# Side-chain replacements in a minibinder against a NUDIX hydrolase

The target is a NUDIX hydrolase from Pseudomonadota.

Target sequence: MAGVEVDPQMKEISNVILMRDNKILLGLRSADRATFPGCWAVPGGHLEPGETAEEAALREMQEELGVSVGNLSVLEPIALEADNQSILFHMFTATQWQGGEPLIQNEEHSKIHWFSITEACVLENLALEGYRKCFSALTED

Starting binder: MSDREFRRIYIRIMSYLSRLFMQHGDRSFVQEELERLLEEYGFSPEQREIVAERFLAVVNEIFDEQ

Here is the predicted structure of the unmutated complex.
């Protein structure tokens, strides 16, 4: 996605896949959310004005899960287009963080769960289909 | 249908429609699917209005960032 011109309507989101013991952490979106209620999603959120994707990723991990991520690894982003508007999901992984066990800090998710890669790839209620390819790539050695 | 059953089915419909919209990128297509689902389930007129109103919110929120 490097070199793609910014659409004036483009929305940017940063997502972080926390990884531990060959598992990834997903959040179940709360039932009262307007979008994707009851879907499993990678934690994250929209970029704020003036933020880089990496800055938003770090902020969201602190806000949602109470962890301070040290180093992010960049994955291929997920790019979607709907009603002539572009949405770009900046995808990151992290294997190290401070702040202890990740725990829900707000009402955006009703629970979090550590899935094996195989389990995550076959979840019926994943928020984005693009997640499946993203997760599959994590097992490529 | 009962309020309890409605809430459970409502969450499934909104989850499905959100995913469908992101896959197809066309609100007209998803609107047609919404109308089919409203005919399939035994919703009261009030329940149908709630689902339709919330579908508009889903579409708007995806693009308007809340």
């Amino acid at each position: 996605m490097a070199g793609v011109e910014v659409d004036p309507q483009m929305k940017e989101i940063s997502n972080v896949i926390l990884m531990r013991d060959n598992k990834i952490l997903l959040g179940l979106r709360s039932a009262d959310r307007a979008t994707f209620p009851g879907c499993w999603a990678v934690p994250g959120g929209h970029l704020e004005p003036g933020e880089t994707a990496e800055e938003a990723a770090l902020r969201e991990m602190q806000e949602e899960l109470g962890v301070s991520v040290g180093n992010l690894s960049v994955l291929e982003p997920i790019a979607l287009e709907a009603d002539n508007q572009s949405i770009l999901f900046h995808m990151f992984t992290a294997t190290q963080w401070q702040g202890g066990e990740p725990l829900i800090q707000n009402e955006e998710h009703s629970k979090i769960h550590w899935f094996s890669i195989t389990e995550a790839c076959v979840l019926e209620n994943l928020a984005l289909e693009g997640y499946r390819k993203c997760f599959s790539a994590l097992t490529e050695d | 249908m009962s309020d309890r059953e409605f809430r459970r089915i409502y969450i499934r419909i909104m989850s499905y429609l959100s995913r469908l919209f992101m896959q197809h990128g066309d609100r007209s297509f998803v609107q047609e699917e919404l109308e089919r689902l409203l005919e399939e389930y035994g919703f009261s007129p009030e329940q149908r209005e709630i689902v339709a109103e919330r579908f508009l919110a889903v579409v708007n929120e995806i693009f308007d960032e809340q």

Every structure and outcome here is a computational prediction, untested at the bench.

## S15F and E65D

The first mutant replaces Ser15 in binder helix 1 and Glu65 in the tail. The parent, meaning the best design so far, has no reliable placement on the target, so neither residue has known partners.

The modelled interaction gets weaker, and the placement stays uncertain. Phenylalanine adds considerable bulk, but this pair alone cannot show which replacement is responsible.

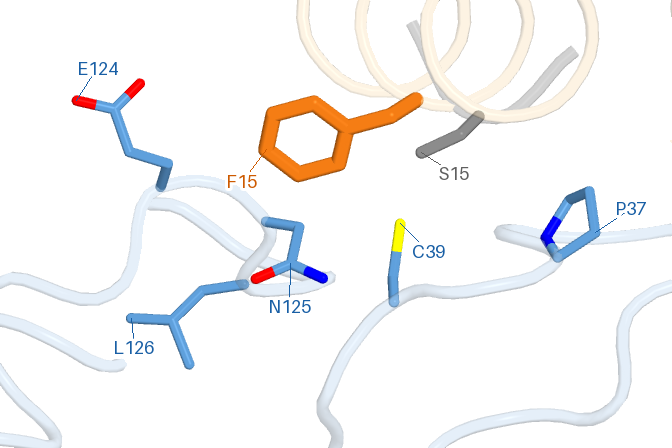
S15F is shown with the old side chain in gray, the new one in orange, and target Pro37, Cys39 and Glu124 to Leu126 in blue. In every panel, a dashed line is a polar contact in that particular model; the text goes by what most predictions agree on, which may be fewer bonds.

## R19V and G25K

Arg19 in binder helix 1 becomes valine, and Gly25 in the following loop becomes lysine. Neither has dependable contacts in the parent.

The result is a weaker modelled interaction, again without a settled pose. Valine is a poorer helix former and lysine restricts a loop more than glycine, so either could contribute.

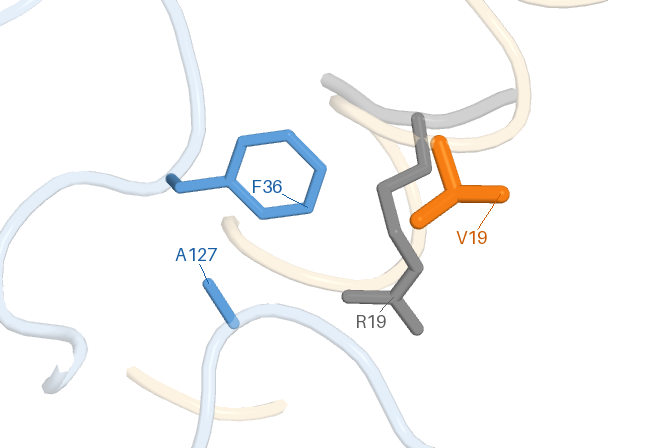
R19V appears with target Phe36 and Ala127, with the old binder laid onto the new pose.

## R19N

Binder Arg19, its partners still unknown, now changes alone to asparagine.

This weakens the modelled interaction. No trustworthy contacts explain why, though both mutants at this position are consistent with a preference for arginine's length, charge or helical tendency.

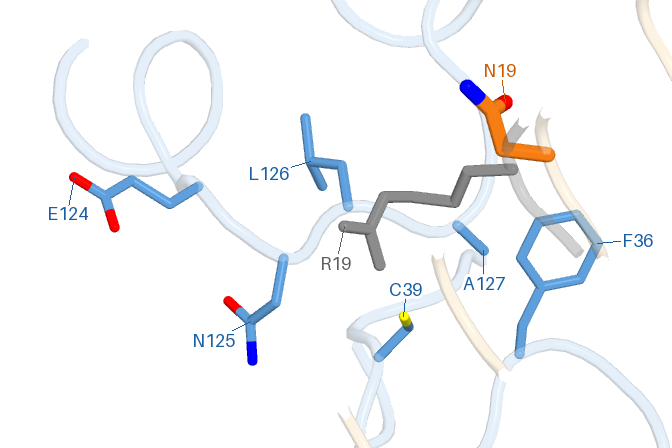
R19N is drawn with target Phe36, Cys39 and Glu124 to Ala127.

## Q66N

The binder's last residue, Gln66, has no assignable contacts and is shortened to asparagine.

The modelled interaction is essentially unchanged, and the parent stays. Asn66 grazes target His46, probably too lightly to matter at a chain end.

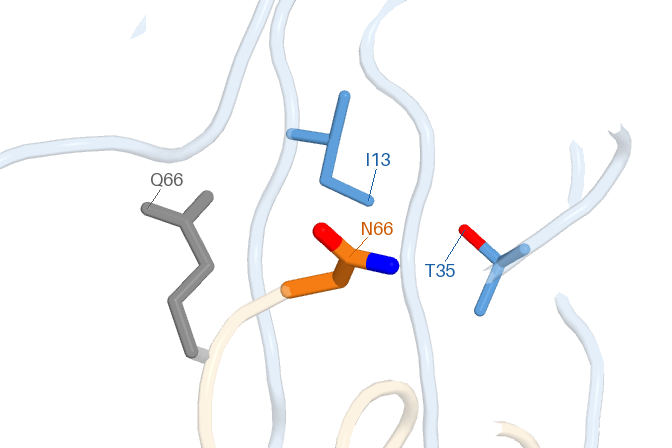
Q66N is shown with target Ile13 and Thr35, with the old binder superimposed on the new pose.

## E65D

Binder Glu65, also without established partners, becomes aspartate, which keeps the negative charge.

Little changes in the modelled interaction, so the replacement is set aside. The pose remains uncertain. Since E65D is neutral alone, S15F probably caused the first mutant's loss.

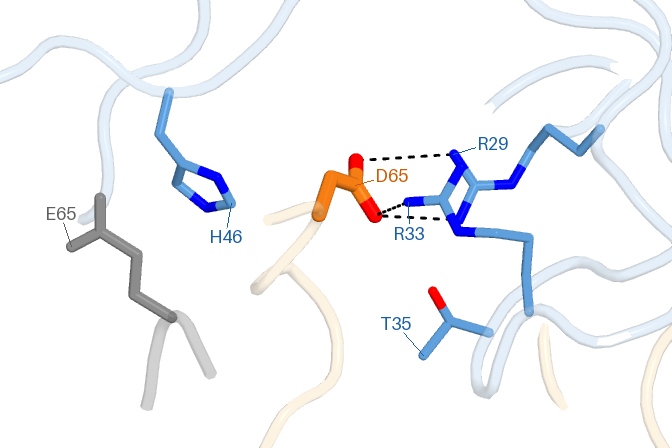
E65D appears with target Arg29, Arg33, Thr35 and His46, with the old binder overlaid on the new pose.

## S15A

Ser15 in binder helix 1, with no defined contacts, loses its hydroxyl to become alanine.

The modelled interaction gets stronger, and this mutant becomes the parent. The binder now has a credible pose, with Ala15 lightly touching target Phe36, Pro37 and Cys39. Alanine favors helices, and its methyl group plausibly suits this nonpolar patch better than a hydroxyl or a bulky ring.

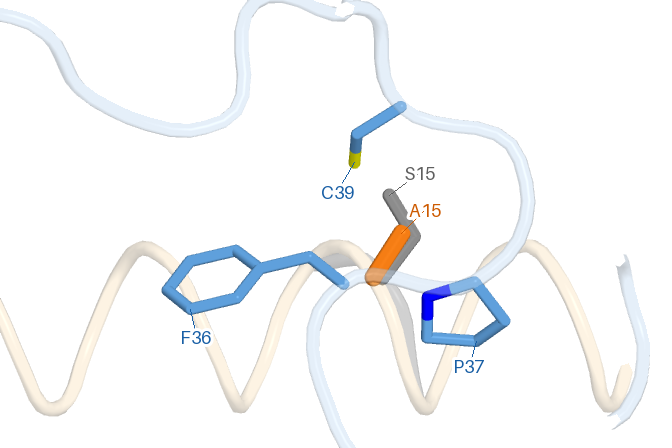
S15A is shown beside target Phe36, Pro37 and Cys39.

## V58H

Val58 in binder helix 3 rests against target Thr35 and is replaced by histidine.

The modelled interaction weakens, so valine stays. The binder can no longer be placed reliably, suggesting that a larger, more polar ring fits poorly against this target loop.

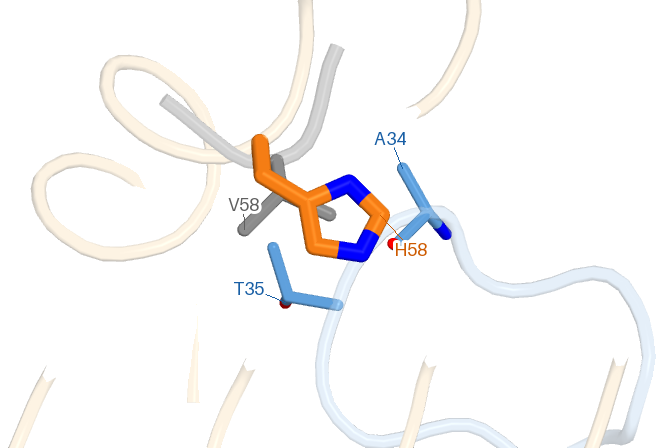
V58H is drawn with target Ala34 and Thr35.

## R27V

Valine replaces Arg27 in binder helix 2. The arginine lies against target Asp83, forming a salt bridge and a backbone hydrogen bond with it.

This mutant has a weaker modelled interaction and is dropped. Its pose is uncertain, probably because a short, neutral side chain cannot pair with the target's carboxylate.

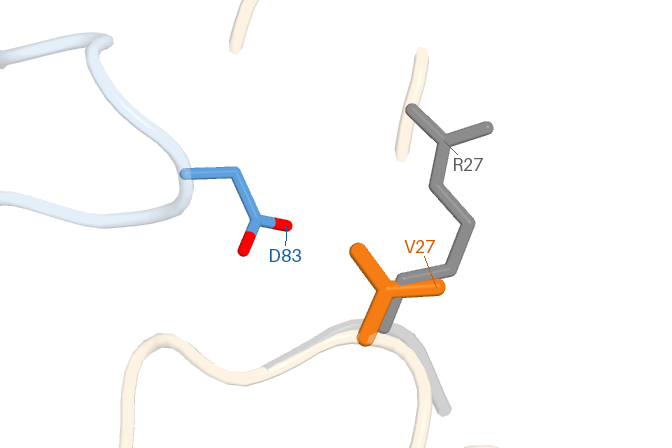
R27V appears with target Asp83.

## Q23E and V58A

Gln23 in binder helix 1, which contacts target Glu129, becomes glutamate. Binder Val58, against target Thr35, becomes alanine.

Together they strengthen the modelled interaction, and both are kept. Glu23 only brushes target Glu129, as might be expected of like charges, while Ala58 sits against target Ala34. Binder Arg54 also gains contact with that alanine, and binder Glu61 hydrogen-bonds to the backbone of target Thr35. A smaller residue at 58 may let helix 3 settle closer, although neither replacement is tested alone.

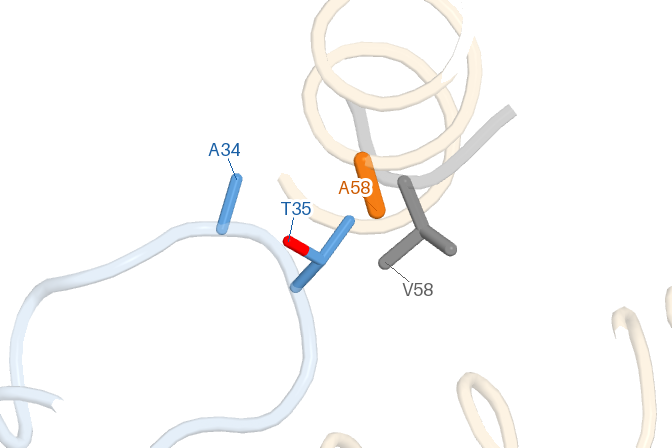
V58A is shown with target Ala34 and Thr35.

## A15V

Binder Ala15, in light contact with target Phe36, Pro37 and Cys39, grows to valine.

The modelled interaction gets weaker, and alanine is retained. Val15 packs more fully against the same residues, but binder Phe21 loses target Ala82 and Asp83, and binder Met22 loses target Leu128. The extra bulk seems to prop the helix away: tighter packing at one spot can cost contacts elsewhere.

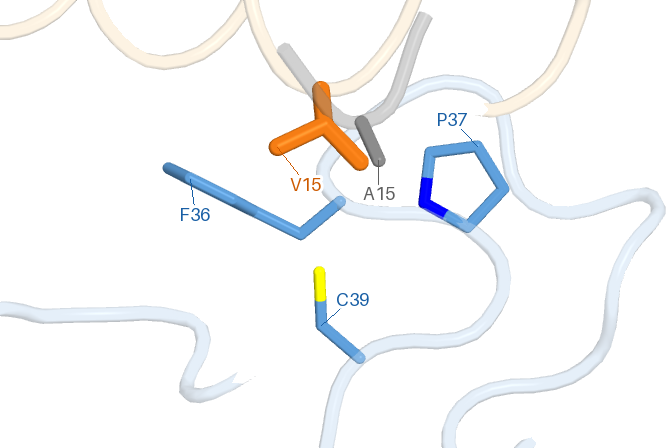
A15V is drawn beside target Phe36, Pro37 and Cys39.

## F21M

Phe21 in binder helix 1 leans on target Ala82 and Asp83. Here it becomes methionine.

A stronger modelled interaction makes this the new parent. Met21 only skims target Ala82, and binder Glu61 gains a backbone hydrogen bond to target Lys11. Binder Ile11, Met22 and Arg27 lose packing against target Pro37, Leu128 and Asp83, respectively. These contacts do not readily explain the gain, though a flexible side chain may let the binder seat more comfortably.

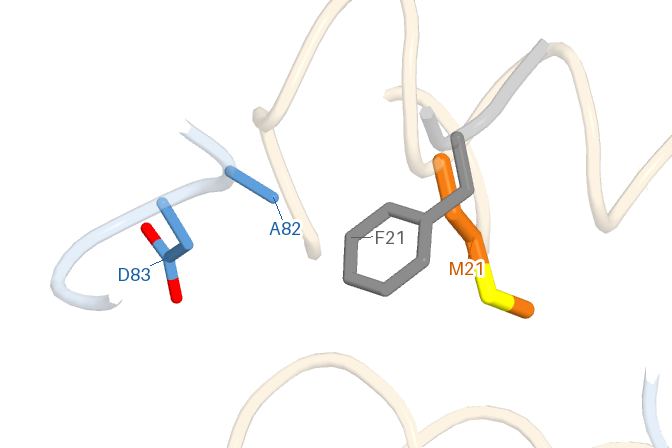
F21M appears with target Ala82 and Asp83.

## M22F and A58W

Two binder residues become aromatic. In the parent, Met22 of helix 1 nestles among target Phe36, Leu80 and Ile87, while Ala58 meets target Ala34.

The modelled interaction becomes much weaker, and both replacements are discarded. No dependable pose remains. Either ring could crowd its site; trouble from tryptophan would agree with the histidine result at 58, but the effects cannot be separated.

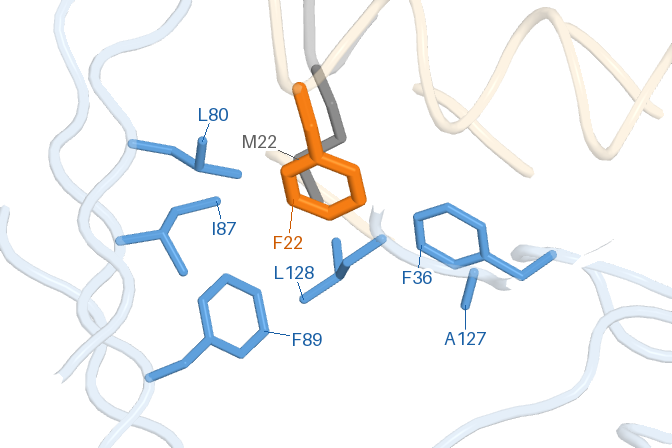
M22F is shown among target Phe36, Leu80, Ile87, Phe89, Ala127 and Leu128.

## I11V and D64G

Ile11 in binder helix 1, which contacts target Ala31, becomes valine. Asp64 in the binder's tail, just reaching target Lys11, becomes glycine.

The modelled interaction strengthens, and both pass into the parent. Val11 meets target Ala31 and Pro37, while Gly64 lightly touches target Lys11 and Gln85. Binder Tyr10 gains a hydrogen bond to the backbone of target Arg33, and binder Met22 recovers target Leu128. A closer helix fit, a more pliable tail, or both could be responsible.

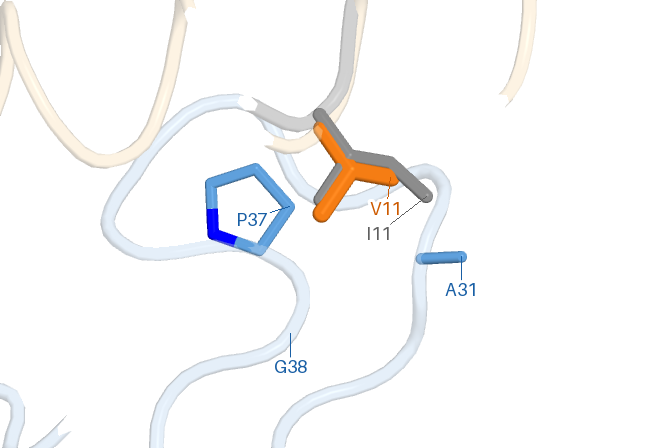
I11V is drawn with target Ala31, Pro37 and Gly38.

## Y10L and M14I

In binder helix 1, Tyr10 becomes leucine and Met14 becomes isoleucine. The tyrosine contacts target Asp32 and hydrogen-bonds to the backbone of target Arg33; the methionine rests on target Pro37.

With this pair the modelled interaction gets stronger, and both are carried forward. Leu10 has no persistent target contact, while Ile14 keeps the packing against proline. Binder Arg54 now hydrogen-bonds to the target backbone at Ala31 and Arg33 instead of Asp32, and leaves target Ala34. Binder Ile62 gains a backbone hydrogen bond to target Lys11, though binder Met22 loses target Leu128 again. Removing tyrosine may free the loop for Arg54, but isoleucine could matter as much.

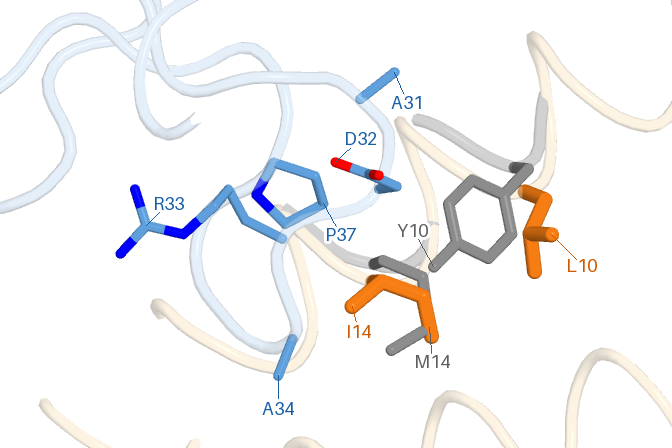
M14I and Y10L appear with target Ala31 to Ala34 and Pro37.

## D26S

Asp26, in the loop before binder helix 2, makes no lasting target contact and is replaced by serine.

The modelled interaction holds about level, so the parent stays. Ser26 grazes target Asp83, and binder Arg27 gains a backbone hydrogen bond to that residue, while binder Ile62 loses its bond to target Lys11. The changes may simply cancel.

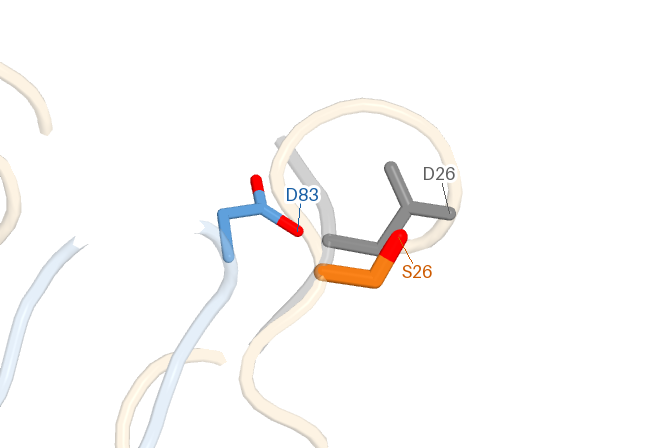
D26S is shown with target Asp83.

## S18D and R27M

Ser18 in binder helix 1 becomes aspartate, and binder Arg27 becomes methionine. The serine fits against target Thr35 and Phe36 and hydrogen-bonds to the latter's backbone; the arginine pairs with target Asp83.

The modelled interaction is far weaker, and neither replacement is kept. Asp18 preserves serine's contacts, while Met27 touches target Asp83 without a salt bridge. Binder Phe63 gains target Gln85, but binder Glu61 and Ile62 lose hydrogen bonds to target Thr35 and Lys11, respectively. Partly burying a charge at 18 could be costly, as could losing the ion pair, which echoes R27V.

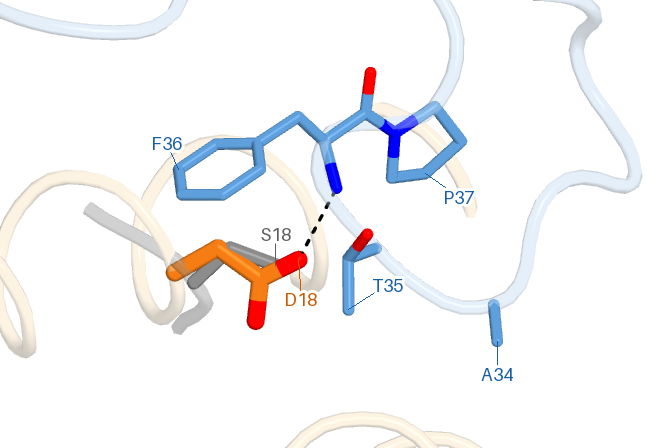
S18D is drawn with target Ala34, Thr35, Phe36 and Pro37.

## The resulting design and the target's preferences

The best design carries Y10L, I11V, M14I, S15A, F21M, Q23E, V58A and D64G. Its modelled interaction is far stronger than the starting binder's, and its interface is confidently predicted.

Final binder: MSDREFRRILVRIIAYLSRLMMEHGDRSFVQEELERLLEEYGFSPEQREIVAERFLAAVNEIFGEQ

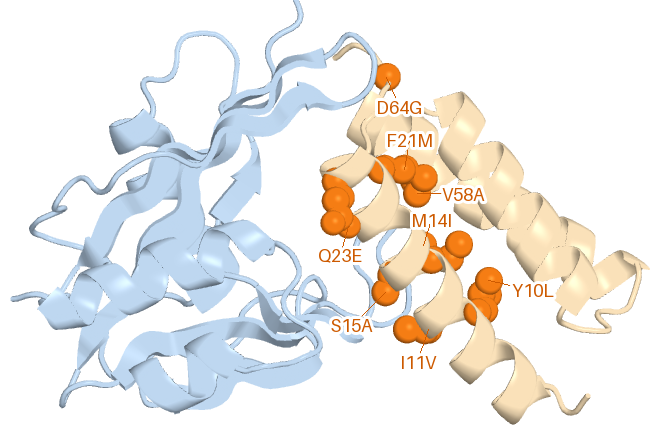
The final complex shows the target in pale blue and the binder in pale orange, with side chains that differ from the start as orange spheres.

The predictions favor a close fit along the target stretch from Ala31 to Pro37. Binder Val11 and Ile14 supply compact nonpolar packing, Ser18 offers a small, neutral hydrogen-bonding group, and position 15 does best as alanine. Flexible, hydrophobic Met22 reaches target Phe36, Leu80 and Ile87, while binder Phe63 covers target Ala82 and Asp83.

Around this core, they favor long, positive side chains at binder positions 19 and 27, pairing with target Glu129 and Asp83, although Arg19 also lies near the like-charged target Arg132. Binder Arg54 hydrogen-bonds to the target backbone, and binder Glu61 and Ile62 engage target Thr35. Backbone hydrogen bonds link binder Gly25 to target Asp83, and binder Glu61, Ile62 and Gly64 to target Lys11.

The predictions argue against bulk at binder positions 15 and 58 and against removing Arg19 or Arg27. An aromatic ring at 22 and a negative charge at 18 also look risky, though each is seen only alongside another replacement.